Engineer: The target is a phosphopantetheine-binding protein from Pseudomonas: MQELNGGTQDTYERFLAVLQSFNQQGSQLLPDTYLTAIGIDSLTTISLLVELEVQLGIVIADEQLSADMFDTVQTLWNAIERQVL

The starting nanobody, numbered sequentially along its chain: QVQLVESGGGLVQPGGSLRLSCAASGFTGRTIIFNWYRQVPGQGLEWVTSILGPSFAFYADSVKGRFTVSRDNPKSTVSLQMNSLKPEDTGVYYCMALETSLGYREHWGQGTQVTVSS

Structure prediction before any mutation:
């Protein structure tokens, strides 16, 4: 019986909705999809972070911000998930 | 009261270097990003570089490889090392910080003049 992540699943769906709003390339949003493949570049990474914090109501601590977290959909979600839990 | 004070501007010959500093104080929330912008004569305000968190930096194409932004967290100081300066880098350089608790607010400095001329 897996009754995990009711609140996390809702947050994950909102996370994907934010990513979809930045998806100018029309790429499929799979966990291993590179954020560059959906059109996220150095300039839009900043906007993405701001929008994620605003829309999800979270704050990502400065020491957790790294280039590695903005690699794929999954790596970004891993960083977000920690802030919700 | 948030204050951003830029310094380090001046006159330098083409190919020279300058180091700008932005001293930041008065933040009560989290500062998520520090930015450098420049006002080039006859043009609008141009984004130059941003630093997210302690070391994650982004650069405009026109300055990549020549400029390096860094952040000194203990002193709340952001620096911009500008190497291989060109006449087109001439302008007023502004520091801008985004502060947030559940949104964000922009804070701007008054600027420092950089002039690259022989």

Analyst: Every structure and binding effect here is a computed prediction, presumably a fair guess, but never a measurement.

Engineer: The first trial gives the nanobody p.Ile32Asn + p.Pro54Lys + p.Leu98Tyr + p.Tyr104Leu. What happens?

Analyst: The set is expected to enhance affinity and becomes the working design. In CDR1, Ile32 only grazed target Glu53, whereas Asn32 hydrogen-bonds to target Asp62 and the Ile60 backbone. In CDR3, Tyr98 rests more fully against target Val50, and Leu104 reaches both Val50 and Val54. Lys54 in CDR2 makes little contact. Binder Ser50 gains target Ile46 and binder Phe58 gains target Phe70, though binder Ile33 loosens from Ile46 and framework Arg71 loses its salt bridge to Asp62. Better polar pairing and hydrophobic coverage may both help, but no single swap can take the credit.

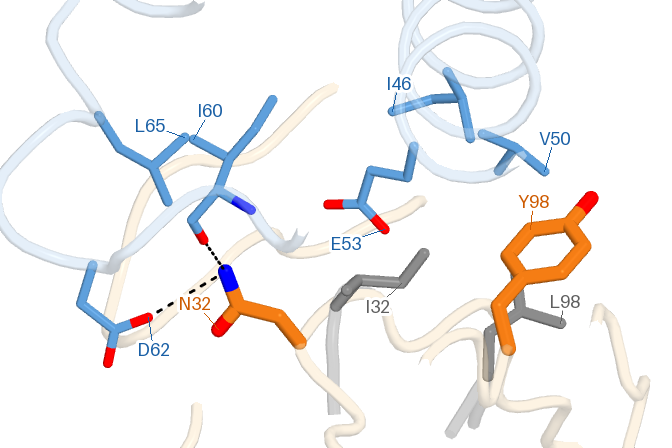
Swaps p.Ile32Asn and p.Leu98Tyr near target Val50, Ile60 and Asp62, with old side chains gray, new ones orange and target residues blue. Only one of the repeated predictions is pictured each time, with dashes for its possible hydrogen bonds; a bond that most other predictions lack is treated as absent in the text.

Engineer: What about p.Arg30Trp + p.Ile33Val + p.Thr100Asn?

Analyst: They are expected to reduce affinity sharply. Binder Arg30 lay against target Val59 and formed a salt bridge with Asp62, which neutral tryptophan cannot do. Binder Thr100 hydrogen-bonded to target Glu53, while Ile33 made only light contact. The variant has no reliable placement, so disrupted polar pairing is only an inference.

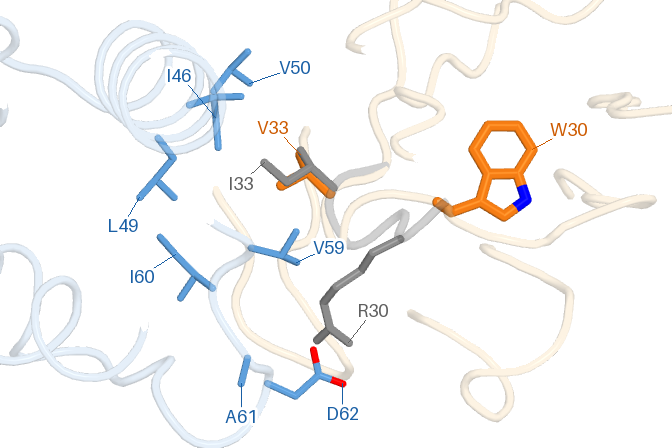
Swaps p.Arg30Trp and p.Ile33Val, laid onto the earlier design's pose, near target Ile46, Val59 and Asp62.

Engineer: And p.Leu52Ile + p.Gly53Trp + p.Phe58Leu + p.Tyr98Gln?

Analyst: A large reduction in affinity is expected, and the docking becomes uncertain. In CDR2, Leu52 nestled among target Ile46, Leu49 and Leu65, and Phe58 covered target Ser42, Thr45, Ile46 and Phe70. Reshaping both could spoil that fit, as could bulk at Gly53 or a polar glutamine facing target Val50.

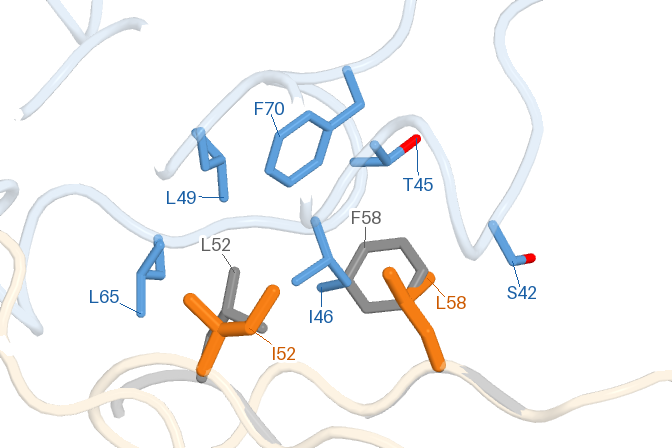
Swaps p.Phe58Leu and p.Leu52Ile, overlaid on the earlier pose, near target Ile46, Leu49 and Phe70.

Engineer: How does p.Asn32Ser + p.Leu52Trp + p.Gly53Phe fare?

Analyst: It is expected to reduce affinity greatly, with no dependable binding arrangement. Serine may be too short for the hydrogen bonds binder Asn32 made. The two aromatics may also crowd the space near target Leu65, where leucine and glycine sat.

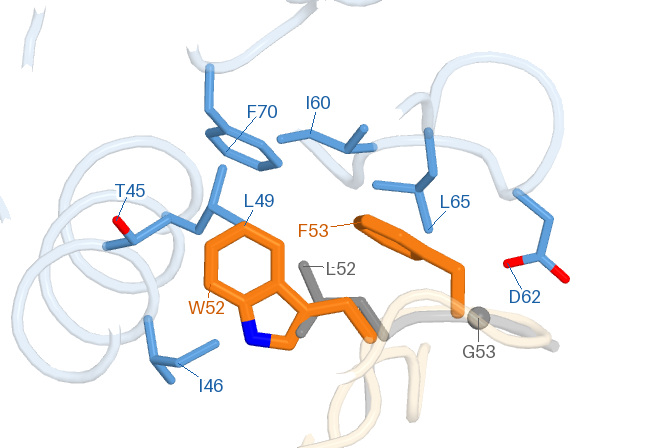
Swaps p.Leu52Trp and p.Gly53Phe, laid onto the earlier pose, near target Leu49, Asp62 and Leu65.

Engineer: What does p.Ser50Met do alone?

Analyst: That one swap is expected to reduce affinity steeply. Binder Ser50, in CDR2, sat against target Ile46. Methionine might suit that greasy neighbour chemically, yet no trustworthy complex emerges, which suggests too little room.

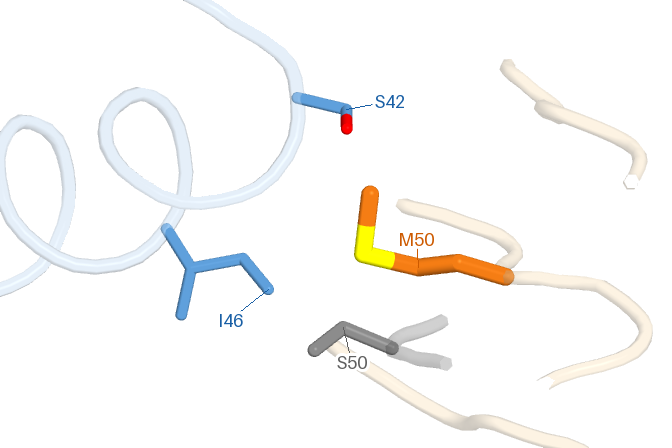
Swap p.Ser50Met beside target Ser42 and Ile46.

Engineer: And p.Ile33Pro?

Analyst: Expect it to reduce affinity. Binder Ile33 only brushed target Ile46, Leu49 and Val50, so its contacts explain little. Proline removes a backbone hydrogen-bond donor and may distort the end of CDR1, though the variant's position is unresolved.

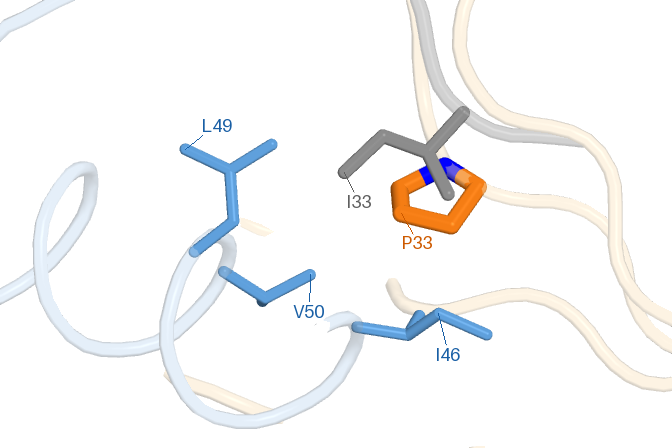
Swap p.Ile33Pro facing target Ile46, Leu49 and Val50.

Engineer: Next is p.Arg30Val + p.Lys54Tyr + p.Phe58Gln + p.Tyr98Met.

Analyst: The expected reduction in affinity is large, and no clear pose forms. The binder gives up two positive charges near target Asp62, including the Arg30 salt bridge, and the rings that met target Ile46 and Val50. Any of these losses could matter.

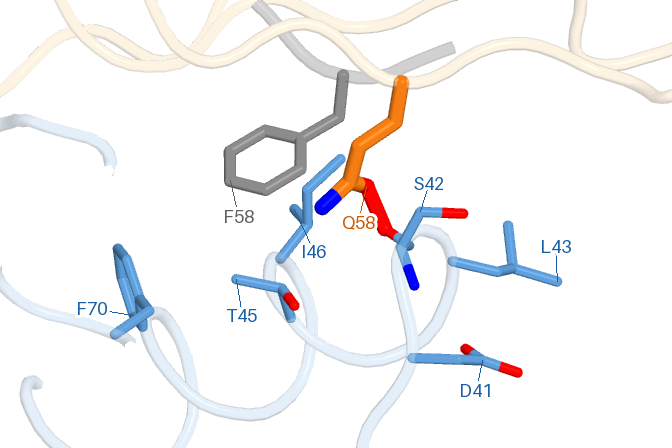
Swap p.Phe58Gln near target Ser42, Thr45, Ile46 and Phe70.

Engineer: What if p.Tyr98Leu restores the starting residue?

Analyst: Going back is expected to reduce affinity. Binder Tyr98 leaned on target Val50, which leucine hardly reached in the starting design. This variant cannot be placed reliably, but the isolated swap supports tyrosine's contribution, perhaps through its broad ring.

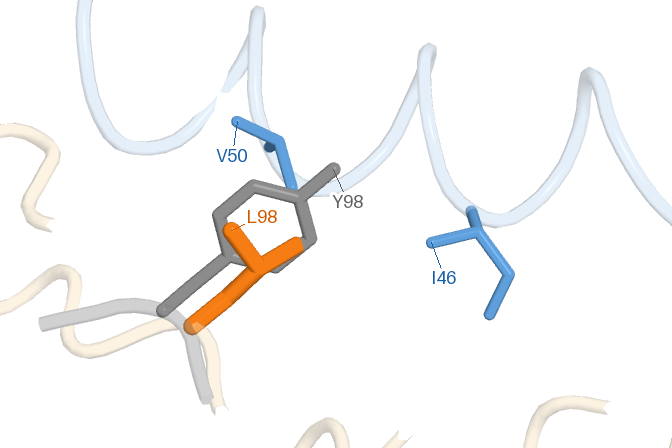
Swap p.Tyr98Leu near target Ile46 and Val50.

Engineer: How about p.Ser50Tyr?

Analyst: Affinity is expected to be much reduced, again without a credible docking. Tyrosine, like methionine, is far larger than serine, so the gap between binder position 50 and target Ile46 probably calls for a small side chain.

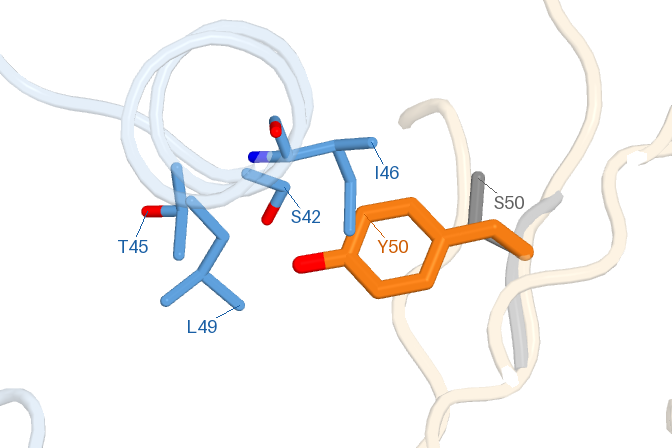
Swap p.Ser50Tyr, overlaid on the earlier pose, near target Thr45, Ile46 and Leu49.

Engineer: And p.Ile33Lys + p.Phe56Gln + p.Phe58Leu?

Analyst: Together they are expected to reduce affinity severely. Binder Phe56, in CDR2, lay across target Ser66, Ala67 and Phe70. Making it polar, shrinking Phe58 and putting a charge near target Leu49 and Val50 may all suit this oily surface poorly. The new contacts are too uncertain to tell.

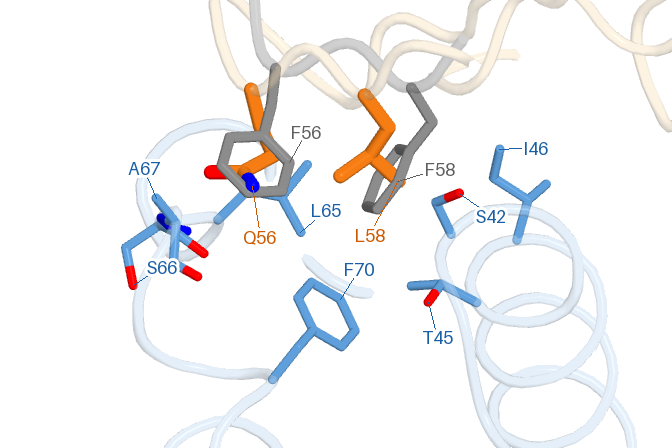
Swaps p.Phe56Gln and p.Phe58Leu near target Ile46, Ala67 and Phe70.

Engineer: What comes of p.Phe56Leu?

Analyst: It is expected to enhance affinity, so it joins the working design. Leu56 keeps target Ser66 and Ala67 and trades Phe70 for Leu65. Binder Leu52 now reaches target Phe70, and binder Ile33 settles against target Leu49. A smaller, still hydrophobic side chain seems to let its neighbours sit closer.

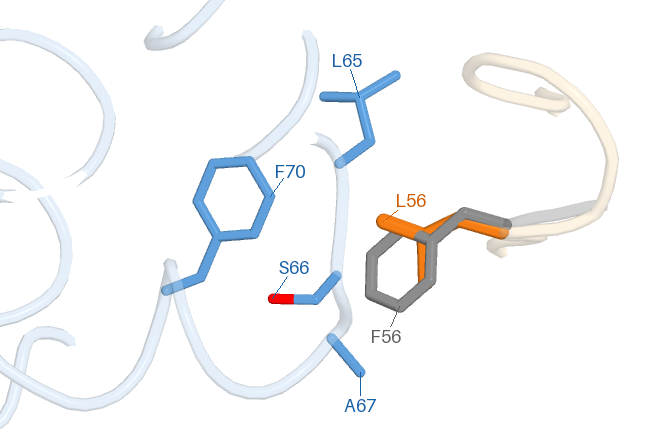
Swap p.Phe56Leu beside target Leu65, Ser66, Ala67 and Phe70.

Engineer: And p.Tyr98Ile?

Analyst: This swap is expected to reduce affinity. Ile98 still meets target Val50, but binder Thr100 loses target Val54. Since leucine also fell short, the tyrosine ring may help position CDR3 as well as cover Val50.

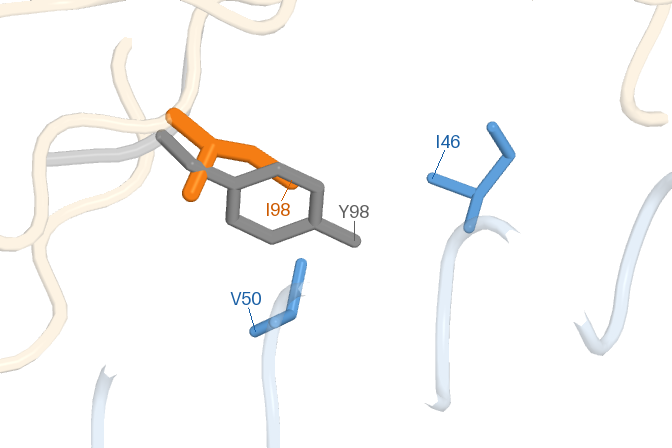
Swap p.Tyr98Ile near target Ile46 and Val50.

Engineer: What about p.Arg30His + p.Gly53Asn + p.Tyr98Ile + p.Leu104Ile?

Analyst: Reduced affinity is expected. Binder Asn53 gains a hydrogen bond to the backbone of target Asp62, and Ile98 and Ile104 keep their valine contacts. His30 has no steady partner, though Arg30 by now only skimmed target Val59. Binder Ile33 shifts from target Leu49 to Ile46, and binder Leu52 loses target Phe70. Ile98 was unfavorable alone, so the other swaps are hard to judge.

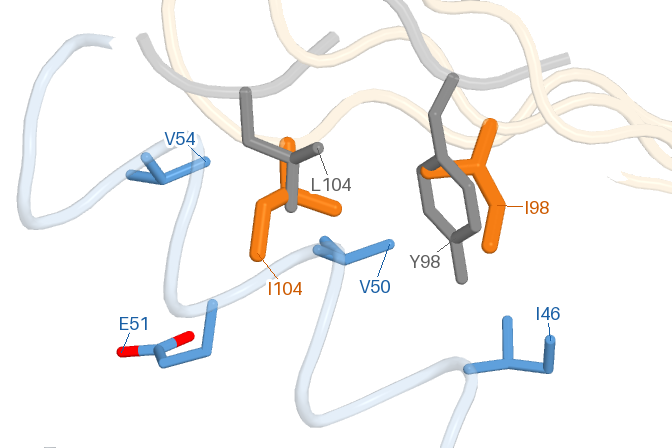
Swaps p.Leu104Ile and p.Tyr98Ile near target Ile46, Val50 and Val54.

Engineer: How does p.Gly29Phe + p.Glu99Gln + p.Leu102Arg do?

Analyst: The trio is expected to enhance affinity and enters the working design. None of these CDR1 and CDR3 positions touches the target steadily, before or after, so contacts don't explain it. Loop shape could matter, or a more positive binder may suit this acidic target.

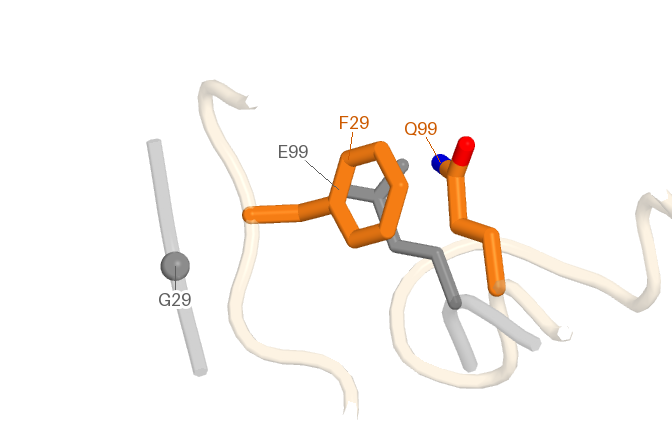
Swaps p.Gly29Phe and p.Glu99Gln, with no target residue close enough to be drawn.

Engineer: Then p.Ile33Val + p.Leu56Tyr + p.Tyr59Phe + p.Leu104Ser?

Analyst: These are expected to reduce affinity substantially, leaving the pose in doubt. Tyr56 brings back a ring where leucine did better than phenylalanine. Val33 and Ser104 offer less hydrophobic surface around target Val50, plausibly another cost. Binder Tyr59 made only a glancing contact with target Ser42.

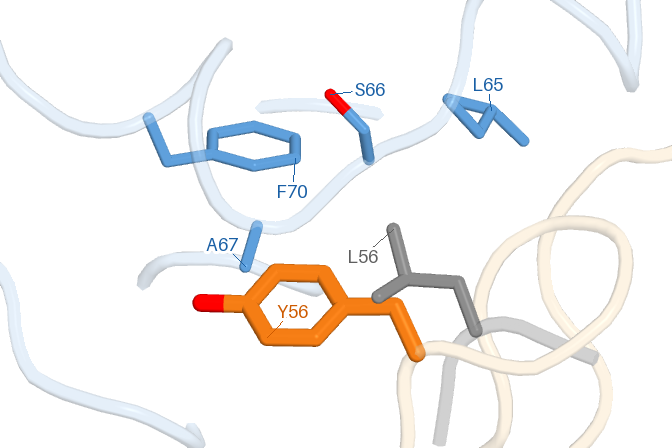
Swap p.Leu56Tyr near target Leu65, Ser66, Ala67 and Phe70.

Engineer: And p.Leu52Val + p.Gly53Val + p.Thr100Val + p.Leu104Ala?

Analyst: Here affinity is expected to be heavily reduced. Binder Thr100 touched target Val50, Glu53 and Val54, and valine lacks the hydroxyl to hydrogen-bond with Glu53. Shortening Leu52 and Leu104 could leave gaps, while Val53 restricts the backbone. With no settled complex, the causes stay unclear.

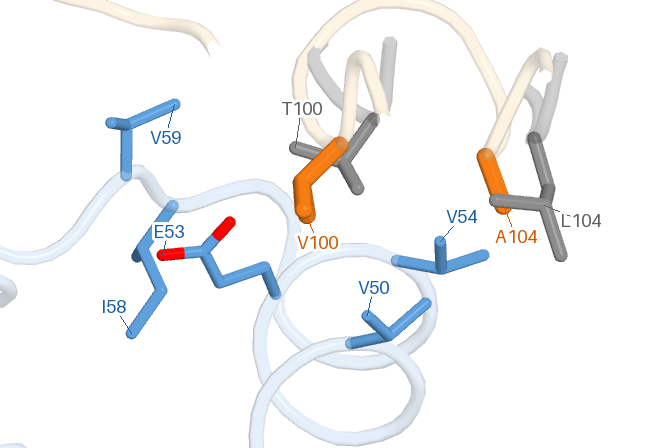
Swaps p.Thr100Val and p.Leu104Ala, laid onto the earlier pose, near target Val50, Glu53 and Val54.

Engineer: What of p.Ile33Glu + p.Phe58Leu + p.Tyr98Leu?

Analyst: A marked reduction in affinity is expected, with no convincing placement. Glutamate would bring a charge to where binder Ile33 met target Leu49 and Val50, and both leucines replace rings at the interface. Only Leu98 has proved unfavorable alone in the predictions.

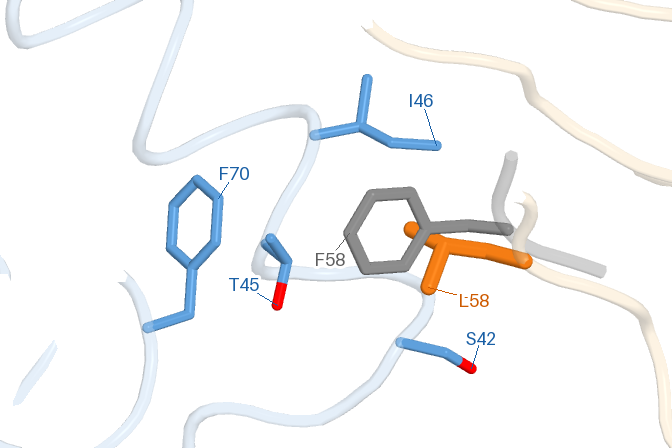
Swap p.Phe58Leu near target Ser42, Thr45, Ile46 and Phe70.

Engineer: Which design comes out best overall?

Analyst: The one carrying p.Gly29Phe + p.Ile32Asn + p.Pro54Lys + p.Phe56Leu + p.Leu98Tyr + p.Glu99Gln + p.Leu102Arg + p.Tyr104Leu. It is expected to enhance affinity greatly over the start, though its modelled interface is only moderately certain.

Its sequence is: QVQLVESGGGLVQPGGSLRLSCAASGFTFRTNIFNWYRQVPGQGLEWVTSILGKSLAFYADSVKGRFTVSRDNPKSTVSLQMNSLKPEDTGVYYCMAYQTSRGLREHWGQGTQVTVSS

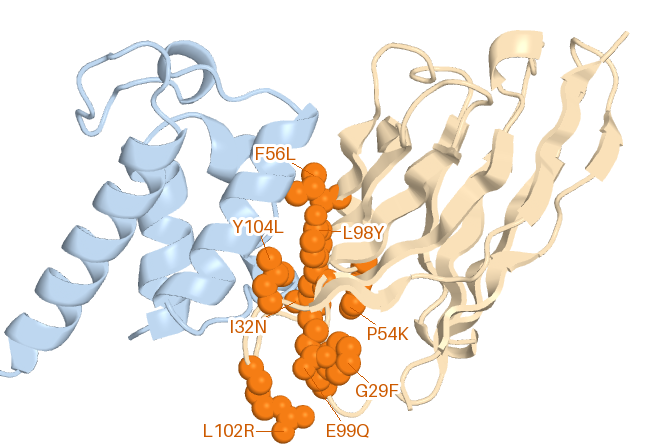
The whole final complex, with the target pale blue, the binder pale orange and side chains that differ from the start as orange spheres.

Engineer: So what does this target want from a binder?

Analyst: The predictions favor close hydrophobic cover of target Ile46, Leu49, Val50, Val54, Leu65 and Phe70. Binder Ile33, Leu52, Phe58, Tyr98 and Leu104 supply much of it, with framework Trp47 against target Ser42 and Leu43. Around the edge, binder Asn32 hydrogen-bonds to the target's Ile60 backbone, Thr100 hydrogen-bonds to target Glu53, and Lys54 lies against target Asp62.

Single swaps give the clearest predicted preferences on the binder: small serine at 50, leucine over phenylalanine at 56, tyrosine over leucine or isoleucine at 98, and no proline at 33. Combined swaps argue more tentatively against charge at 33, bulk at 53, reshaping Leu52, shrinking Leu104, or losing the Phe58 ring or Thr100 hydroxyl.